Redesigning a nanobody against a Polaribacter plasmid stabilization protein

Target, a plasmid stabilization protein or one domain of it: MRIVWNQNALDSLDKNINHLKKNWSTDVLVNFLDIVDEKVELLKTYPEMGIICEFKPIFRQLVITKHITLFYEVETDEIYLHLFWLNFSDSLELQMLLS

Starting nanobody: QVQLQESGGGLVQPGGSLRLSCAASGSISSFYRMGWYRQPPGKQREWVATILRQESKLYADSVKGRFAISRDNAKNTVYLQMNDLKPEDTAVYYCNAGFFRGGSWGQGTQVTVSS

The predicted pose of the binder on its target:
């Protein structure tokens, strides 16, 4: 399976990195990047490891940390990363970003 | 599949400088992050520096102000400039690239800082 990073996934990842830089130690940030790398690699082998997103079932959601969830889509030969979401943020904004 | 090859290690006296290079077999502009790790003798591998796709640069506290990470996309190469080297910087240094080949690692280059 190939991983395809869409622009919203890249932008939201950057936003979460900036949040972690501002509010947490560098060690927490580097550990988060290591977890993203590990879980995205696992998706190549286990594309359905994330649970189905209730309000938009074409997407799956995978917990990266207790604070950040990845929303992604599985196609025939590709996995599309759509959004890194800070958990417990505005749920209306989440639904609009995934529409 | 991207292959990574480190070079530029060697023996240097305390206070000296070295520049490490990490040459990639493919485009580095598509990686979200590239970075340097090191393994001191008898110790676990530890993080040193990271460069992100938007040129954001992160450093371990132990090297901040002394080391500088950079990249040259035209040459598909990431650099680690190491200044004011100390005996505790002695290690095998590894290059890593993430998010496309998850944990893609070079073979390492030895840096020894000794009087």
């Amino acid at each position: 399976m190939r991983i395809v990073w869409n622009q919203n996934a890249l932008d939201s990842l950057d936003k979460n990195i900036n949040h972690l830089k501002k509010n947490w130690s560098t060690d927490v940030l580097v550990n988060f990047l290591d977890i993203v790398d590990e879980k995205v690699e696992l998706l190549k082998t286990y594309p359905e490891m994330g649970i189905i997103c209730e309000f938009k079932p074409i997407f799956r959601q995978l917990v990266i940390t207790k604070h950040i969830t990845l929303f992604y889509e599985v196609e025939t030969d590709e996995i599309y990363l759509h959004l890194f979401w800070l958990n417990f943020s505005d749920s209306l904004e989440l639904q609009m970003l995934l529409s | 599949q991207v292959q990574l090859q480190e070079s530029g290690g060697g023996l240097v006296q305390p206070g000296g400088s070295l520049r490490l290079s990490c040459a990639a077999s493919g485009s580095i502009s598509s990686f979200y992050r590239m970075g340097w790790y090191r393994q001191p003798p008898g110790k676990q591998r530890e993080w040193v520096a990271t460069i992100l796709r938007q040129e954001s640069k992160l450093y371990a506290d132990s090297v901040k102000g002394r080391f500088a990470i950079s990249r040259d996309n035209a040459k598909n190469t990431v650099y680690l400039q190491m200044n004011d080297l100390k005996p505790e910087d002695t290690a095998v240094y590894y290059c890593n690239a993430g998010f496309f080949r998850g944990g893609s690692w070079g073979q390492g280059t030895q840096v020894t800082v000794s009087s």

The site is a largely helical face of the target, where hydrophobic L10, L13, I17, L29 and L33 lie among acidic D11, D14, D34 and D37, with W5 on a neighbouring strand. Every structure and binding effect here is a computed prediction, never a measurement. Numbering runs sequentially along each chain, without an antibody scheme. All substitutions are in the binder, and each step starts from the running best.

1. Problem: Binder S56, in CDR2, hydrogen-bonds to target K21, while R101, in CDR3, grazes target K44. Is S56T with R101L predicted to be harmful or helpful? Solution: Helpful, apparently, and both are kept. T56 only brushes K21 and L101 finds no steady partner. Binder L52 gains packing on target L33, while binder F99 leaves target W5 and V36. These contacts do not clearly explain the gain.

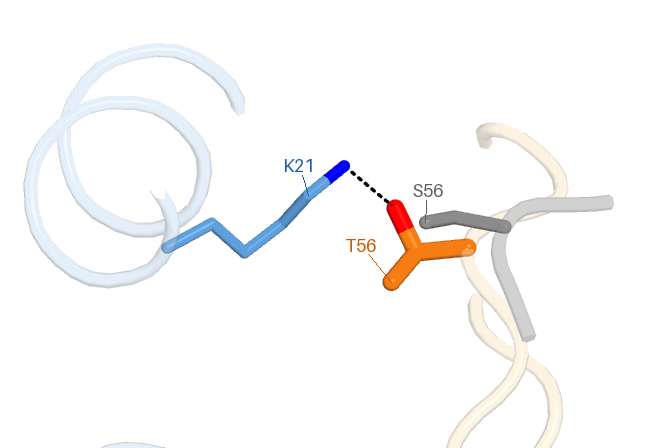
S56T beside target K21, with the old side chain gray, the new one orange and target residues blue. Throughout, dashed lines are the polar contacts of just the one model drawn; some don't hold up in repeat predictions, and the text doesn't count them.

2. Problem: Binder F99 packs on target D37 and bonds to it through the backbone. Explain whether the F99Q variant gains or loses predicted affinity. Solution: It gains, and becomes the running best. Q99 retains the backbone bond. Binder Y32 shifts from target L10, D14 and I17 to hydrogen-bond with D37, while binder R53 and Q54 reach target D11 and N18 respectively. Removing the ring may let the binder settle differently.

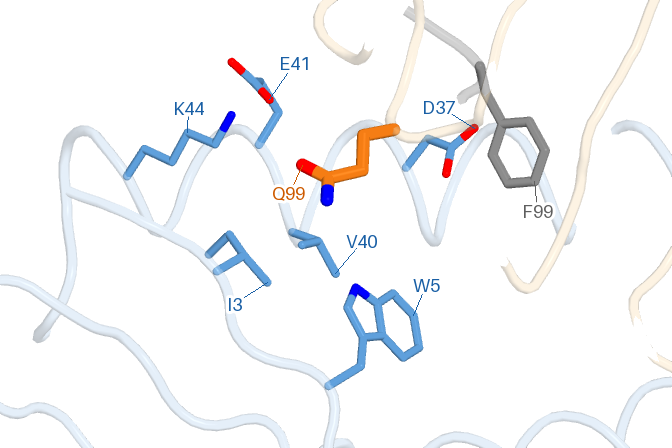
F99Q near target W5, D37, V40 and E41, with the old binder laid onto the new pose.

3. Problem: Binder R53 packs on target L10 and forms salt bridges with D11 and D14; binder F100 packs on target D37. Comment on whether R53A with F100G favours or disfavours modelled binding. Solution: It favours binding, and both carry forward. A53 still touches L10, and G100 bonds to D37 through its backbone. Binder Q54 moves to target D11, and binder L52 packs on target D14. Smaller residues may allow a fit that outweighs the lost salt bridges.

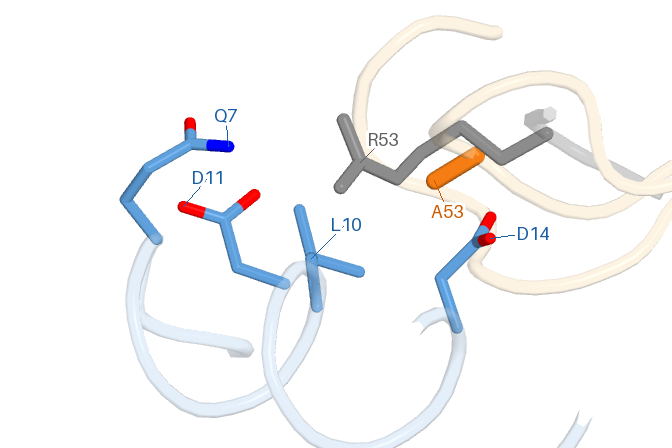
R53A beside target L10, D11 and D14.

4. Problem: Binder L52 packs on target D14 and I17, and binder G98 hardly meets target D37. Does L52M with G98Y undermine the running best in the predictions? Solution: No, it keeps pace, but is not adopted. M52 additionally reaches target L13 and L33, and Y98 packs on D37 and bonds to its backbone. The added contact brings no evident benefit.

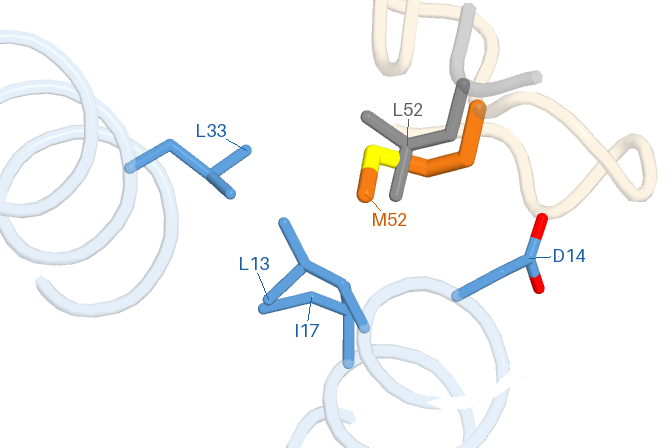
L52M among target L13, D14, I17 and L33.

5. Problem: Binder Q54 hydrogen-bonds to target D11 and lies against D14; the backbone of binder K57 bonds to target K21. Is Q54E with K57T predicted to be harmful or helpful? Solution: Neither, apparently, so the running best stands. E54 bonds to target Q7 but brings negative charge near D11, effects that may cancel. T57 preserves the backbone bond.

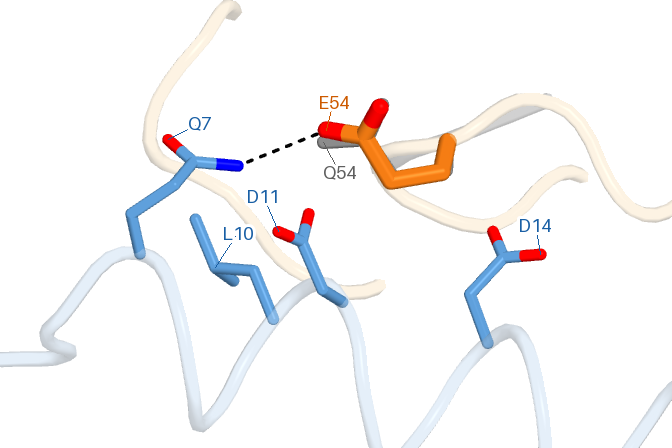
Q54E near target Q7, D11 and D14.

6. Problem: In CDR1, binder S30 brushes target W5, while Y32 packs on target W5, L13 and D37 and hydrogen-bonds to D37 and the L33 backbone. Explain whether the S30T, Y32G variant gains or loses predicted affinity. Solution: Neither; affinity is about conserved, and the pair is set aside. Both new residues only skim the target. The contacts do not explain why losing the tyrosine costs so little.

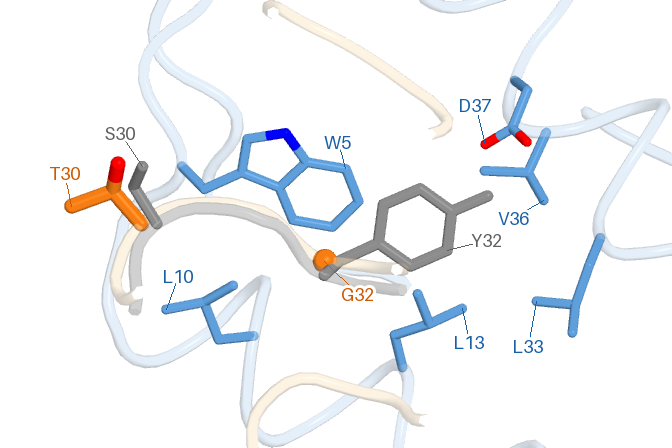
Y32G and S30T near target W5, L13, L33 and D37.

7. Problem: Binder Q54 hydrogen-bonds to target D11 and, by its backbone, D14; binder T56 now bonds to D14 and packs on N18. Comment on whether Q54H with T56Y favours or disfavours modelled binding. Solution: It strongly disfavours binding and is dropped. H54 packs on target L10 and D14, and Y56 on I17 and K21, but those hydrogen bonds vanish and binder L52 loses its packing. The rings probably displace CDR2.

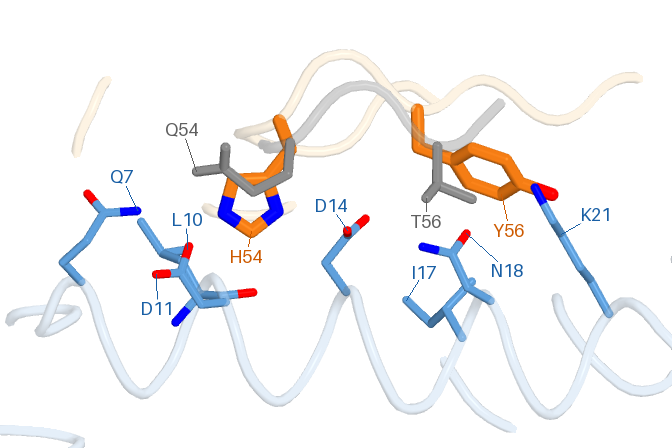
Q54H and T56Y along target D11, D14, I17 and K21.

8. Problem: Binder S30 makes only glancing contact with target W5. Does S30A undermine predicted binding? Solution: No, it keeps pace, without replacing the running best. A30 has no steady partner, suggesting that the serine hydroxyl contributes little.

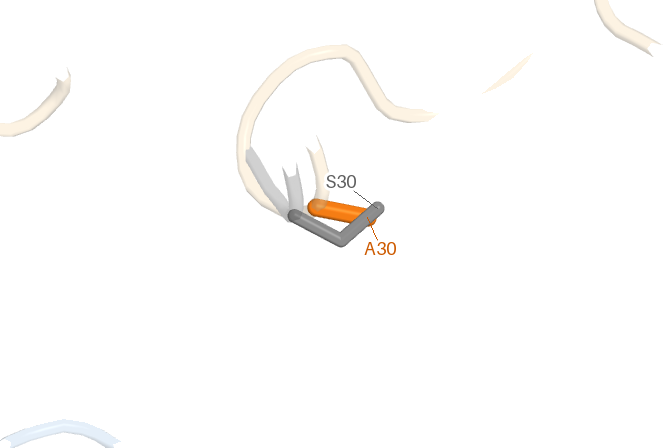
S30A, with no target residue close enough to be drawn.

9. Problem: Binder E55 bonds to target D14 through its backbone. Is E55G predicted to be harmful or helpful? Solution: Neither, apparently, and the running best is unchanged. G55 makes the same bond, which needs no side chain.

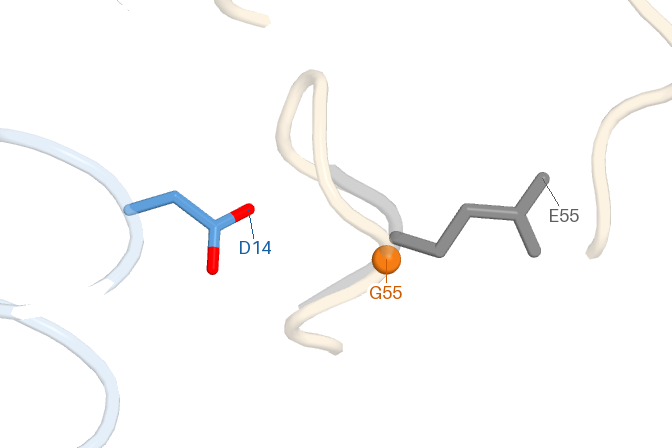
E55G beside target D14.

10. Problem: Binder T56 hydrogen-bonds to target D14 and packs on N18, and the K57 backbone bonds to target K21. Explain whether the T56N, K57E variant gains or loses predicted affinity. Solution: It loses affinity and is discarded. N56 bonds to the D14 backbone, E57 scarcely reaches K21, and binder E55 loses its bond to D14. The backbone of CDR2 seems less well anchored, though either substitution could be responsible.

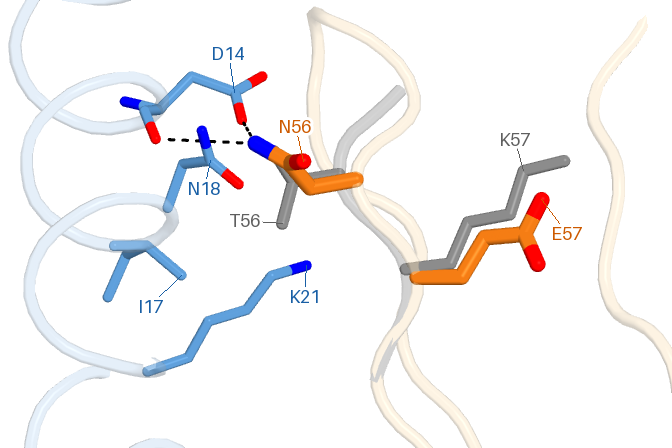
T56N and K57E near target D14, N18 and K21.

11. Problem: The backbones of binder E55 and K57 bond to target D14 and K21; binder G98 grazes target D37, and G102 has no steady contact. Comment on whether E55G, K57T, G98S and G102P together favour or disfavour modelled binding. Solution: They favour it, and all enter the running best. Both backbone bonds persist, S98 hydrogen-bonds to D37, and P102 brushes target E41. Binder Q99 and L101 gain backbone bonds to target W5 and D37 respectively. E55G and K57T have each appeared in neutral steps, so a better seated CDR3 is the likelier cause.

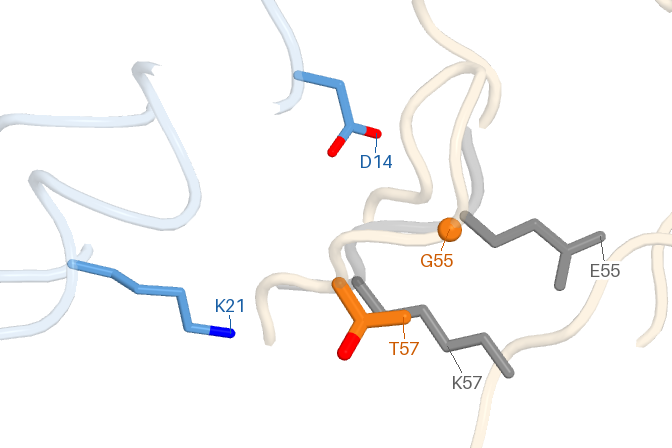
E55G and K57T beside target D14 and K21.

12. Problem: Binder S98 hydrogen-bonds to target D37. Does S98F undermine what the running best does well in the model? Solution: Yes, and serine stays. F98 packs on D37 but cannot hydrogen-bond through its side chain, and the backbone bonds of binder Q99 and L101 disappear. Since tyrosine is tolerated in place of glycine in step 4, the cost may lie more in losing serine's support of the loop than in bulk itself.

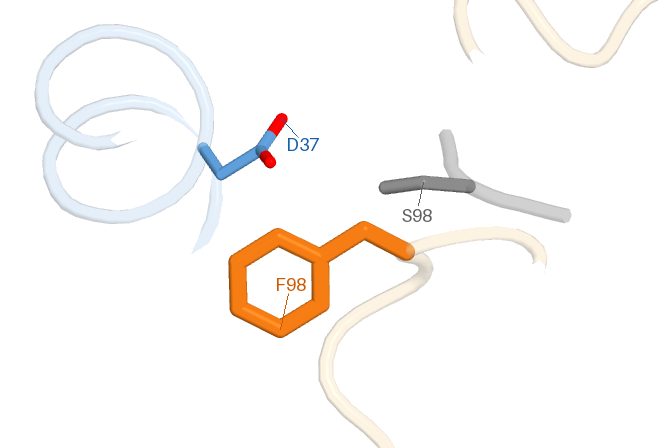
S98F against target D37.

13. Problem: Binder S30 skims target W5 and L10, T50 skims L33, and G100 skims D37 and V40, while T56 bonds to target D14 and packs on N18. Is combining S30A, T50S, T56Y and G100W predicted to be harmful or helpful? Solution: Very harmful, apparently, and none is kept. A30 and S50 lack steady contacts, Y56 bonds to target K21, and W100 packs on target D34. Binder L52 again loses its packing. T56Y is shared with step 7, making it the leading suspect, though it is never tested alone.

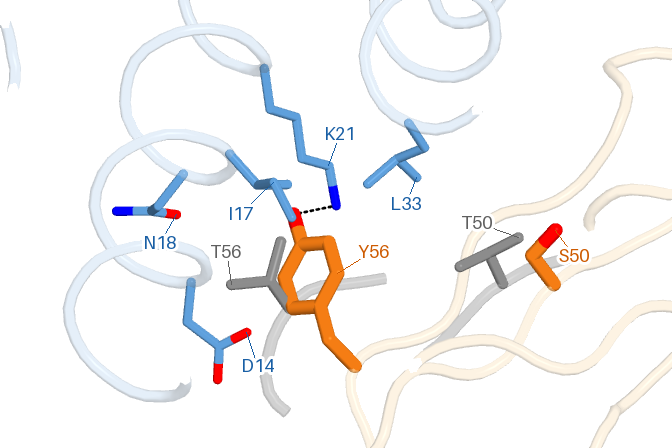
T56Y and T50S near target D14, I17, K21 and L33.

14. Problem: Binder L52 packs on target D14, I17 and L33, A53 on L10, and L58 on K21 and L29, while Y59 grazes T26. Explain whether the L52A, A53M, L58Y, Y59S variant gains or loses predicted affinity. Solution: It loses heavily and is rejected. The model cannot place this binder reliably, so new contacts are unknown. Shrinking one leucine while enlarging other side chains plausibly spoils the hydrophobic fit.

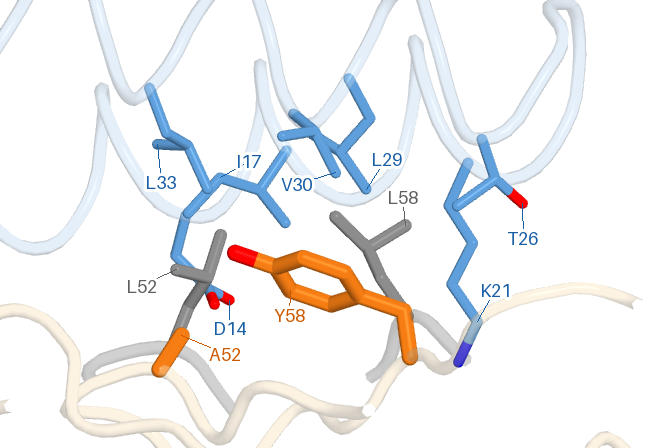
L58Y and L52A near target I17, K21, L29 and L33.

15. Problem: Binder A53 packs on target L10, and the T57 backbone bonds to target K21. Comment on whether A53V with T57E favours or disfavours modelled binding. Solution: It disfavours binding, so neither is retained. Both contacts survive, but binder L52 leaves target L33. Branched valine may nudge the loop, or glutamate may suit this acidic target poorly, as it might in step 10.

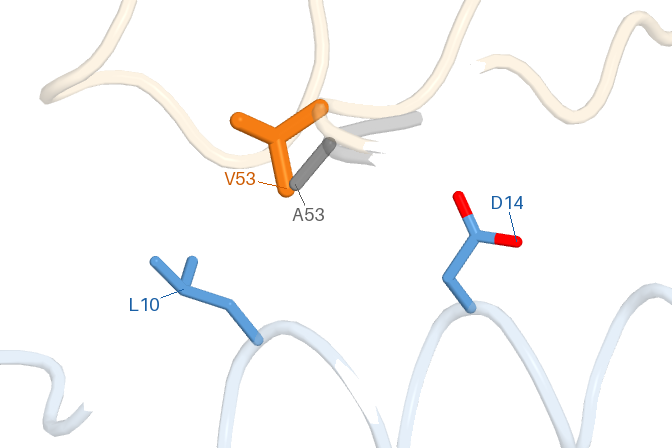
A53V beside target L10 and D14.

16. Problem: Binder Y32 packs on target W5, L13, V36 and D37 and hydrogen-bonds to L33 and D37. Binder T57 bonds to target K21, S98 and L101 bond to D37, and L101 packs on D37, E38 and E41. Do Y32F, T57I, S98R and L101F together undermine predicted binding? Solution: Yes, and the running best stands. F32 keeps the packing without the hydrogen bonds, I57 keeps the backbone bond, and F101 holds only D37. R98 forms a salt bridge with D37, which apparently cannot offset the losses.

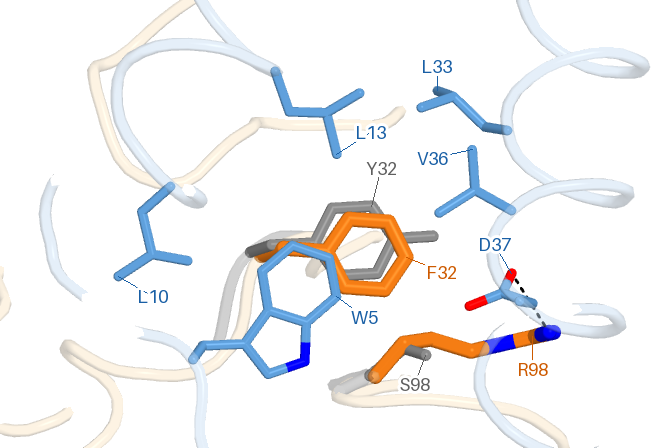
Y32F and S98R near target W5, L13, L33 and D37.

The best design overall comes from step 11 and carries R53A, E55G, S56T, K57T, G98S, F99Q, F100G, R101L and G102P. It is predicted to bind far better than the start, with a confidently modelled interface.

Final nanobody: QVQLQESGGGLVQPGGSLRLSCAASGSISSFYRMGWYRQPPGKQREWVATILAQGTTLYADSVKGRFAISRDNAKNTVYLQMNDLKPEDTAVYYCNASQGLPGSWGQGTQVTVSS

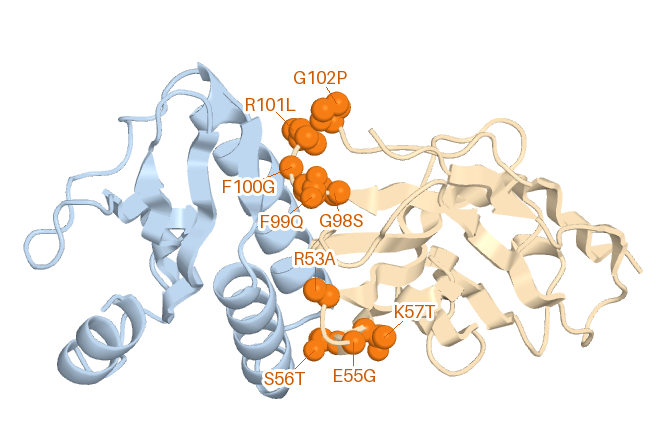
The whole final complex, with the target pale blue, the binder pale orange and side chains that differ from the start as orange spheres.

The predictions favour a binder that hydrogen-bonds to target D14 and D37 and covers the hydrophobic surface between them. In CDR2, that means a flexible nonpolar side chain at 52 over target I17 and L33, alanine at 53 against L10, and leucine at 58 on K21 and L29. Polar Q54 and compact T56 meet target D11 and D14, while positions 55 and 57 contribute through their backbones.

Around target D37, the predictions favour a small hydroxyl at binder 98, glutamine over phenylalanine at 99, and backbone bonding from L101. Binder R33 supplies salt bridges to target D34 and D37, and framework W47 covers target T26 and V30, though neither is varied. Binder Y32 makes broad contact yet appears replaceable, and position 30 matters little.

The predictions argue against phenylalanine in place of S98 and, less directly because they come with other substitutions, tyrosine at 56, glutamate at 57 and anything that pulls L52 off the target. An extra salt bridge or a larger side chain does not by itself promise better modelled binding.